# Side-chain changes in a minibinder against a PepSY domain-containing protein

The target is a PepSY domain-containing protein from Gammaproteobacteria.

Target sequence: RDAGTIKSFEELNKNAIAKHPGSSVHDTELEEEYGRYIYQVELRDPQGVKWDLELDAATGAVLKDHQAD

Starting binder sequence: GIIVNEGEKADMRVEIVRLQGENAPYNKELAPYKVIKSNLLARFAVAQEGGSPAAADLLRQILANSKQMAPTSRKVKANRARIFRMRKLIAQ

Predicted structure:
């Protein structure tokens, strides 16, 4: 809706990487859920492990963080 | 967890190959949407940083593109999850 209401993708990626330091971003998706923007991030950490995160795009807060396939 | 024998591991390796093959055309379908997504994300970042009113429309386009990708992306992710589980079972 209002693009001024979300954090930059750079900040969102930084917040995601902070959860798994040294990781690289391999995929992202922006979705709208119940009037909120949810930023989905797939990370690959230095050991090759994949992590799936969801962030609130407006606040930058990490909502979900779990090991992926 | 489940304990699997060598015959079951061999069957799982065959199924992994089949699922990877199933995902190839899905990823081909997704490829042009991923090109559009990369362009939109880059343009949005610039517009947002500059305070441009274009940012709102670019955000709407990002969301619409994501909706177009979603059904096919879900199929790919489901296959990847099944492959991941079988690889874990083979490795134990």
């Amino acid at each position: 809706r209002d693009a001024g209401t979300i954090k930059s993708f750079e900040e969102l990626n930084k917040n995601a990487i902070a959860k798994h330091p040294g990781s690289s971003v391999h995929d992202t998706e922006l979705e709208e859920e119940y009037g909120r923007y949810i930023y989905q991030v797939e990370l690959r950490d230095p050991q090759g492990v994949k992590w799936d995160l969801e962030l609130d795009a407006a606040t930058g807060a990490v909502l979900k963080d779990h090991q992926a396939d | 967890g489940i304990i699997v024998n060598e015959g079951e591991k061999a069957d799982m390796r065959v199924e992994i190959v089949r699922l990877q093959g199933e995902n190839a055309p899905y990823n081909k379908e997704l490829a042009p949407y991923k090109v559009i997504k990369s362009n939109l994300l880059a343009r949005f970042a610039v517009a947002q940083e500059g305070g441009s009113p274009a940012a709102a429309d670019l955000l709407r386009q990002i969301l619409a593109n994501s909706k177009q990708m979603a059904p096919t992306s879900r199929k790919v992710k489901a296959n990847r999850a099944r492959i991941f589980r079988m690889r874990k079972l083979i490795a134990q």

All structures and binding effects described here are computed predictions, not laboratory measurements.

## Mutant 1

What happens on changing leucine 63 to tryptophan, in helix 2 of the starting binder?

Result: A large loss of affinity is predicted, so the starting design remains the running best. Leu63 rests against target Leu30, Glu31 and Tyr37; tryptophan keeps these partners and adds Glu32. New polar contacts form elsewhere, but binder Phe44 and Gln48 lose their hold on target Ile6. The bulky ring may be shifting the binder out of its seat.

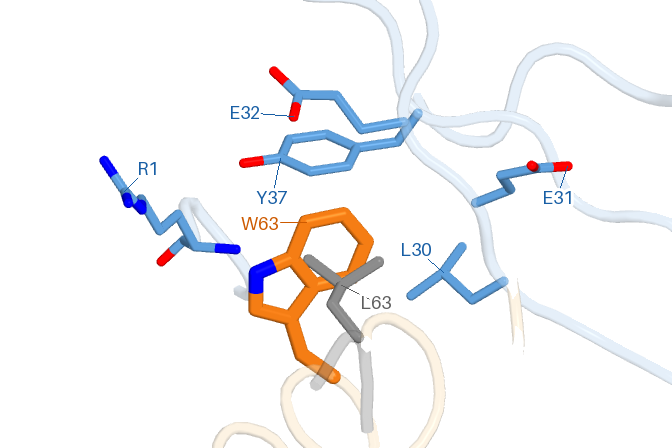
Leucine 63 to tryptophan, with the old side chain in gray, the new one in orange and target residues, including Leu30, Glu31, Glu32 and Tyr37, in blue. Each close-up shows one of several predicted models, with close polar atoms joined by dashes; the text counts only contacts that most of the models share.

## Mutant 2

How does the binder respond to changing arginine 80 to lysine, in helix 2?

Result: Predicted affinity is about the same. Arg80 forms a salt bridge with target Glu42 but also lies near the like charge of target Lys50. Lysine makes no lasting contact, so the lost attraction and the relieved repulsion may roughly cancel.

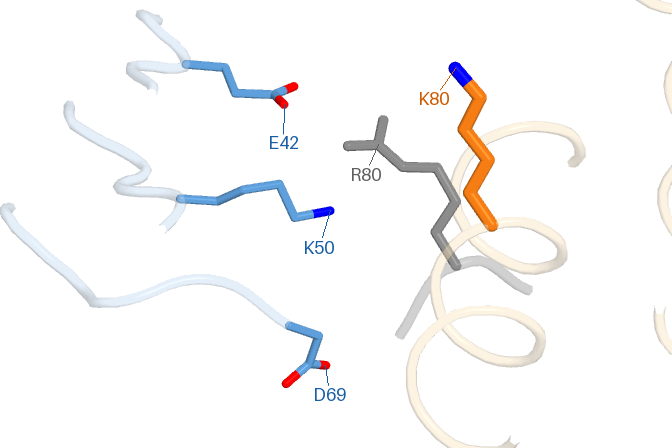
Arginine 80 to lysine, beside target Glu42, Lys50 and Asp69.

## Mutant 3

What follows from changing serine 66 to methionine, also in helix 2?

Result: This change is expected to reduce affinity sharply. Ser66 sits against target Glu29 and hydrogen-bonds to it and to the backbone of target Leu30. The mutant cannot be placed reliably on the target, so its contacts are unknown. Methionine cannot donate those hydrogen bonds and is probably too long for the space.

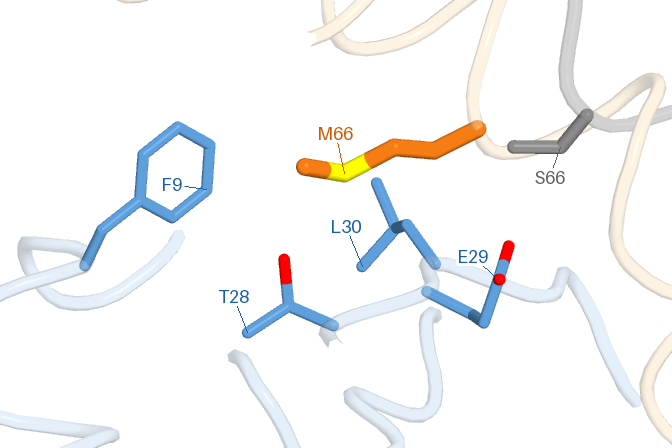
Serine 66 to methionine, with target Phe9, Thr28, Glu29 and Leu30.

## Mutant 4

What is the effect of changing leucine 59 to isoleucine, in helix 2?

Result: No appreciable shift in affinity is expected. Leucine contacts target Ala3 and Tyr37, whereas isoleucine meets Ile6, Leu30 and Tyr37, and binder Phe44 parts from target Ala3. One set of hydrophobic contacts seems to stand in for another.

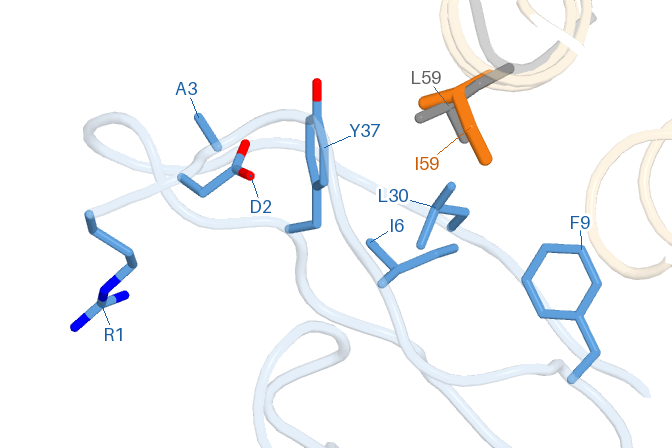
Leucine 59 to isoleucine, among target Ala3, Ile6, Leu30 and Tyr37.

## Mutant 5

How does changing isoleucine 62 to threonine, a smaller and more polar residue, affect the design?

Result: Modelled affinity holds about level. From helix 2, Ile62 leans on target Phe9 and Leu30, while threonine only grazes Leu30. Some contacts with target Glu29 also go, but binder Ala45 reaches target Phe9 and binder Lys77 hydrogen-bonds to target Gln40, which may compensate.

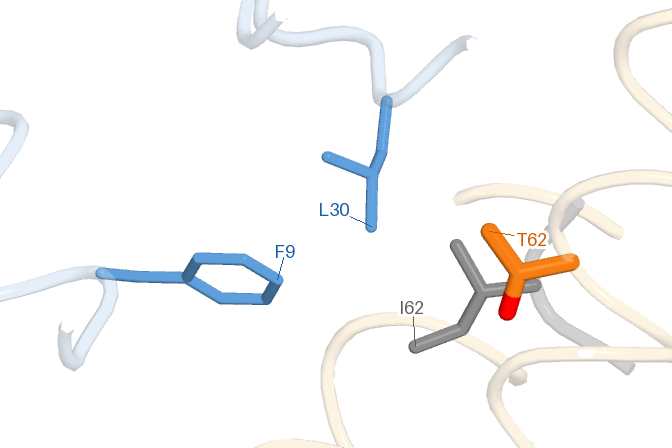
Isoleucine 62 to threonine, next to target Phe9 and Leu30.

## Mutant 6

In helix 1, what comes of shortening glutamine 48 to asparagine?

Result: The outcome is a predicted loss of affinity. Gln48 hydrogen-bonds to the backbone of target Ile6 and lies against Ser8. Asparagine instead touches target Ala3 and bonds to its backbone, while binder Ile62 and Leu63 come away from target Phe9 and Leu30, respectively. The shorter amide may reach the backbone only at a cost to nearby packing.

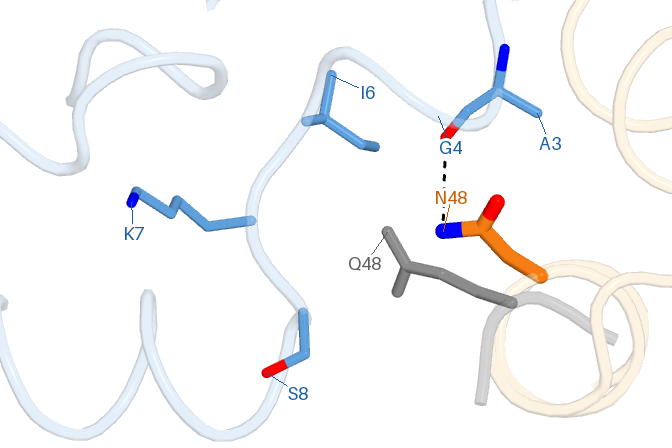
Glutamine 48 to asparagine, with target Ala3, Ile6 and Ser8.

## Mutant 7

Back in helix 2, what does changing leucine 59 to asparagine do?

Result: It is expected to reduce affinity greatly. Leucine lies against target Ala3 and Tyr37, but the mutant yields no trustworthy bound arrangement to compare. Since isoleucine is tolerated, the likely problem is polarity: an amide is costly to bury without hydrogen-bond partners.

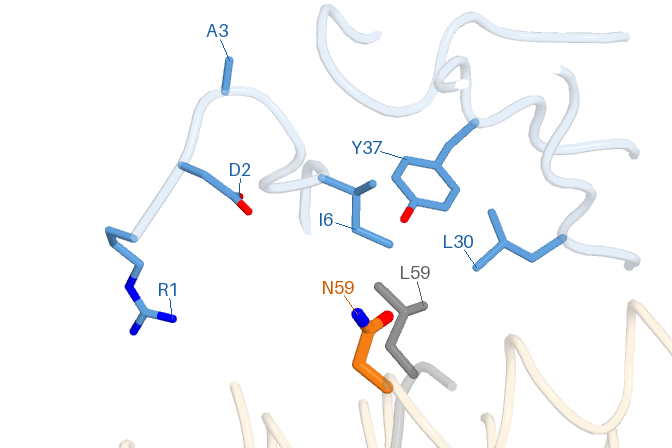
Leucine 59 to asparagine, among target Ala3, Ile6, Leu30 and Tyr37.

## Mutant 8

Farther along helix 2, what happens on changing alanine 81 to leucine?

Result: A predicted gain in affinity makes this mutant the running best, and Leu81 is carried forward. Alanine hardly reaches target Asp69, whereas leucine settles against target His66. Elsewhere, binder Lys34 pairs with target Asp27 and binder Lys77 bonds to target Gln40, although binder Ile62 leaves target Phe9. The larger nonpolar side chain plausibly covers surface that alanine leaves open.

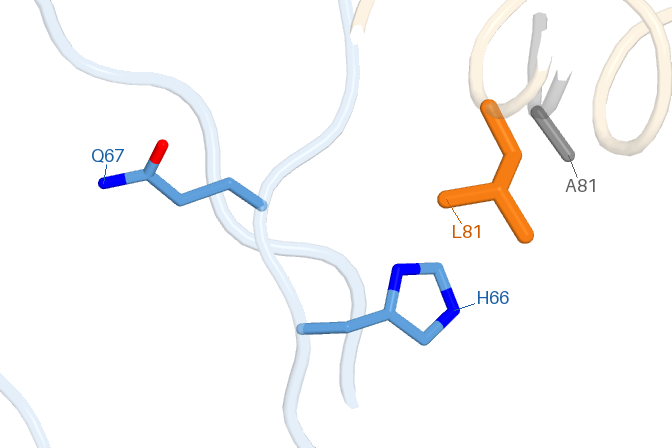
Alanine 81 to leucine, near target His66 and Gln67, with the old binder superimposed on the new pose.

## Mutant 9

With Leu81 in place, what is the effect of changing leucine 41 to asparagine, in helix 1?

Result: The change is expected to enhance affinity, and Asn41 joins Leu81 in the running best. Both leucine and asparagine rest on target Phe9, so the local contact does not explain the gain. It may arise elsewhere: binder Ile62 regains target Phe9, binder Ser73 hydrogen-bonds to target Glu29, and binder Arg74 forms a salt bridge with target Glu31.

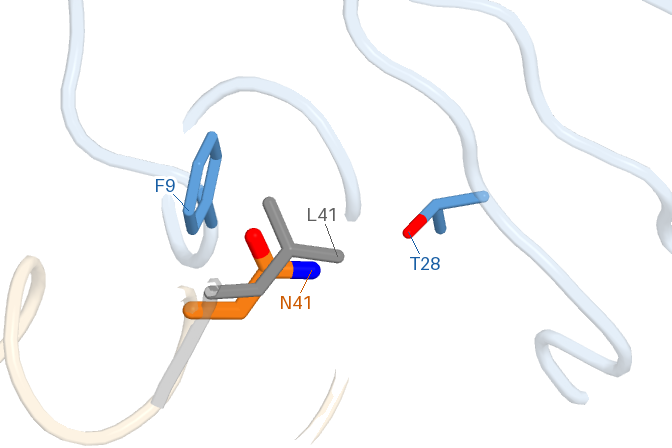
Leucine 41 to asparagine, beside target Phe9 and Thr28.

## Mutant 10

How does the running best respond to changing phenylalanine 84 to methionine, in helix 2?

Result: Little difference in affinity is predicted. Either side chain lies along target Gln67, Ala68 and Asp69, though in the mutant binder Leu81 loses touch with target His66. An aromatic ring appears unnecessary here.

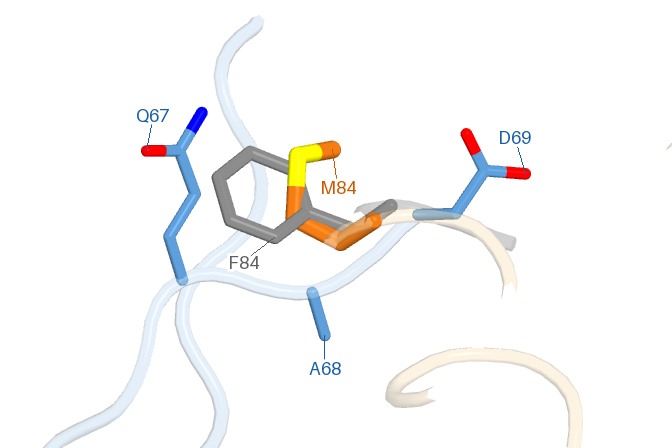
Phenylalanine 84 to methionine, with target Gln67, Ala68 and Asp69.

## Mutant 11

What follows from changing methionine 69 to glutamine, in helix 2?

Result: Expected affinity is essentially unchanged. Methionine only brushes target Glu29, while glutamine hydrogen-bonds to it. Binder Lys37 and Ser66 also engage that glutamate as binder Ser73 and Lys77 release it, suggesting an exchange of partners with no net benefit.

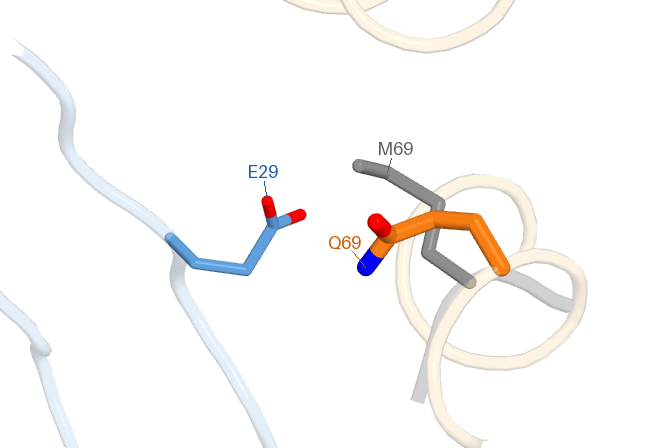
Methionine 69 to glutamine, next to target Glu29.

## Mutant 12

What comes of removing a charge from helix 2 by changing lysine 77 to asparagine?

Result: Neither a clear gain nor a clear loss is predicted. Lys77 makes a salt bridge with target Glu29 and a hydrogen bond with target Gln40; asparagine finds no consistent partner. Several other contacts lapse, but binder Lys37 and Ser66 take up target Glu29, perhaps making up the difference.

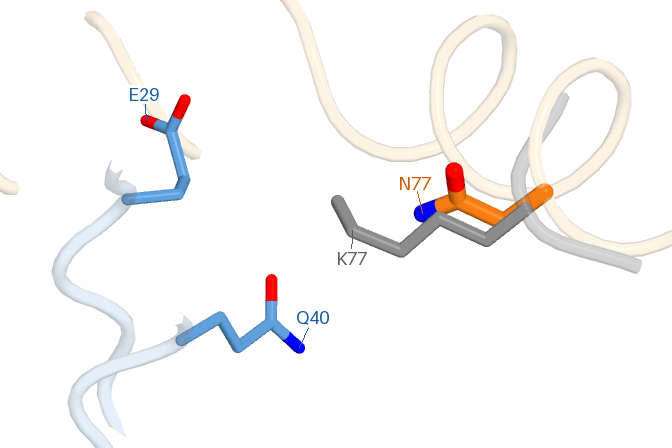
Lysine 77 to asparagine, with target Glu29 and Gln40.

## Mutant 13

In helix 1, what does changing phenylalanine 44 to tyrosine do?

Result: It leaves computed affinity much as it was. Phe44 nestles against target Ala3, Ile6 and Phe9. Tyrosine retains Ile6 and Phe9 and trades packing against Ala3 for a hydrogen bond to its backbone. The ring common to both probably does most of the work.

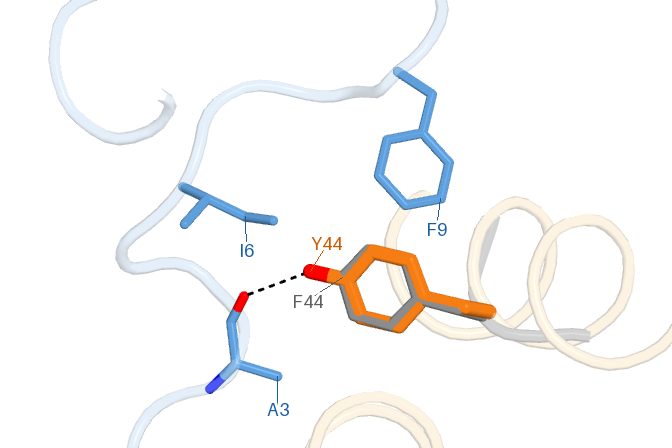
Phenylalanine 44 to tyrosine, among target Ala3, Ile6 and Phe9.

## Mutant 14

How does the design fare on changing methionine 69 to asparagine, in helix 2?

Result: Affinity is predicted to stay about level. Like methionine, asparagine merely skims target Glu29, which again exchanges binder Ser73 and Lys77 for Lys37 and Ser66. With glutamine also making no difference, position 69 seems to contribute little.

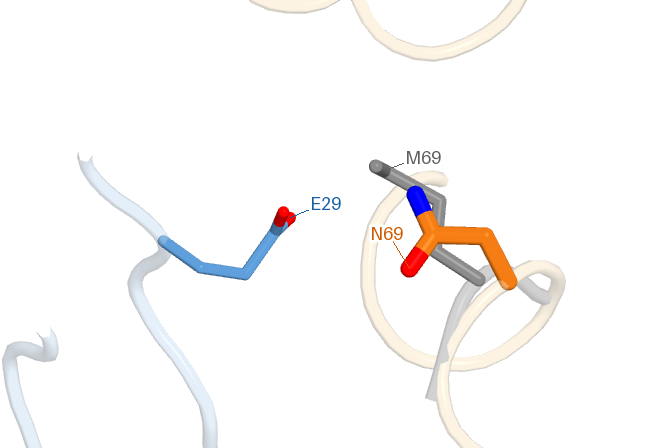
Methionine 69 to asparagine, beside target Glu29.

## Mutant 15

What is the effect of enlarging leucine 59 to phenylalanine, in helix 2?

Result: The change is predicted to be roughly neutral. In the running best, Leu59 contacts target Asp2. Phenylalanine instead reaches target Ile6, Leu30 and Tyr37, while binder Leu63 slips off target Glu31. Taken with isoleucine and asparagine, this suggests that hydrophobic character matters more here than exact shape.

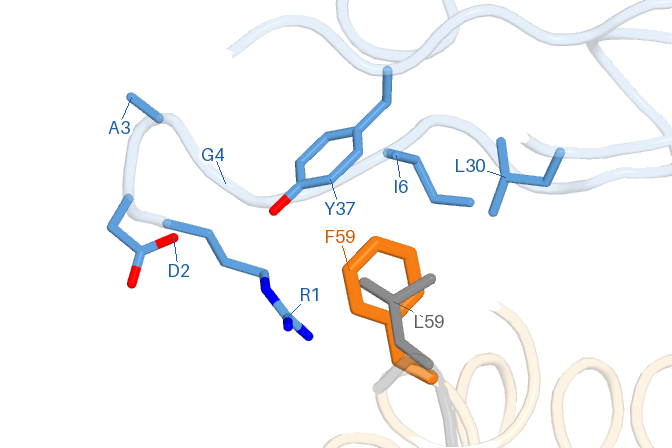
Leucine 59 to phenylalanine, with target Asp2, Ile6, Leu30 and Tyr37.

## Mutant 16

What happens on changing leucine 81 to lysine, in helix 2?

Result: Lysine is expected to reduce affinity, so Leu81 stays. The contact with target His66 disappears, and lysine gains no stable partner. Binder Arg74 and Lys77 also lose their salt bridges, although binder Lys37 gains one. Considered alongside alanine, this points to nonpolar bulk, more than length, as the useful property.

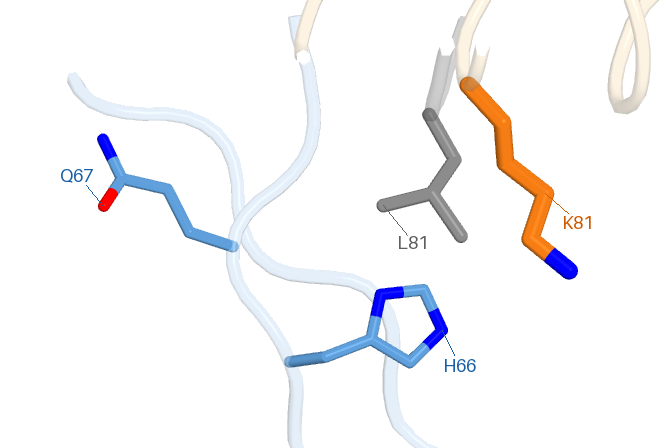
Leucine 81 to lysine, near target His66 and Gln67.

## Mutant 17

What follows from changing serine 73 to aspartate, in helix 2?

Result: Predicted affinity scarcely moves, and the running best stands. Serine's hydrogen bond to target Glu29 gives way to a negative charge near target Glu29 and Glu31, and binder Arg74 and Lys77 lose their salt bridges. Binder Lys37 and Ser66 engage target Glu29 instead, which may offset the repulsion.

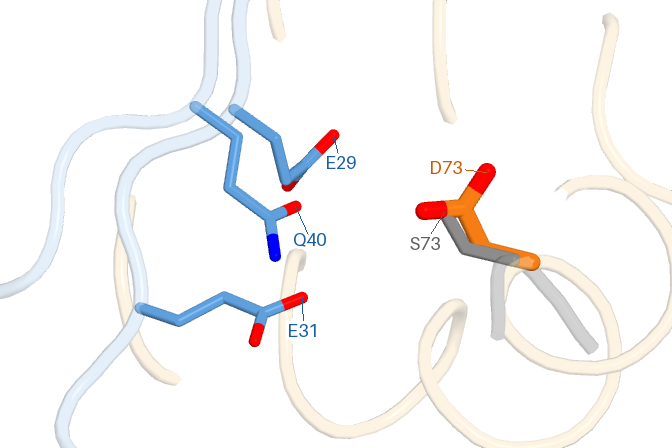
Serine 73 to aspartate, with target Glu29, Glu31 and Gln40.

## What the predictions favor

The best design overall carries two changes, alanine 81 to leucine and leucine 41 to asparagine. Together they give a large predicted gain in affinity over the start, with a confidently modelled interface.

Final binder sequence: GIIVNEGEKADMRVEIVRLQGENAPYNKELAPYKVIKSNLNARFAVAQEGGSPAAADLLRQILANSKQMAPTSRKVKANRLRIFRMRKLIAQ

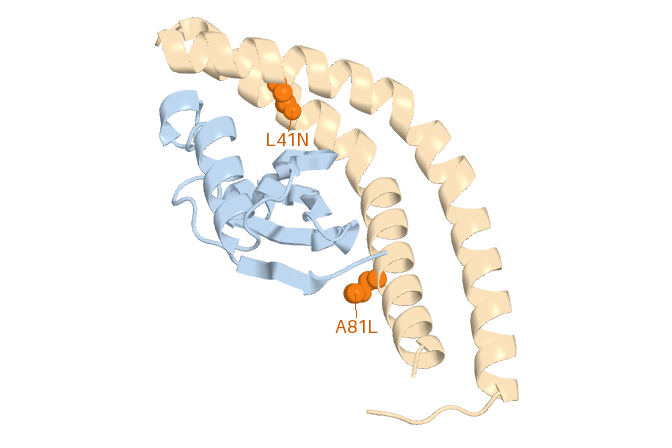
The whole final complex, with the target in pale blue, the binder in pale orange and the side chains that differ from the start as orange spheres.

The predictions favor nonpolar cover for the target patch formed by Ala3, Ile6, Phe9, Leu30 and Tyr37. On the binder, that means an aromatic ring at 44, leucine at 63 and a hydrophobic residue at 59, where leucine, isoleucine and phenylalanine all serve. Some polarity fits beside this patch: threonine is tolerated at 62, and asparagine is preferred to leucine at 41. Binder Gln48 and Ser66 appear well sized to hydrogen-bond to the target's backbone.

Near the target's C-terminus, the predictions favor binder Leu81 against target His66, with phenylalanine or methionine at 84. The acidic target residues Asp27, Glu29, Glu31, Glu42, Asp52 and Asp69 are met by binder Lys34, Lys37, Arg74, Lys77, Arg80 and Arg87. This charged network looks forgiving where tested, since partners often swap with little predicted effect.

The choices to avoid are those with predicted losses: above all tryptophan at binder position 63, methionine at 66 and asparagine at 59, and to a lesser degree a shortened amide at 48 or lysine at 81.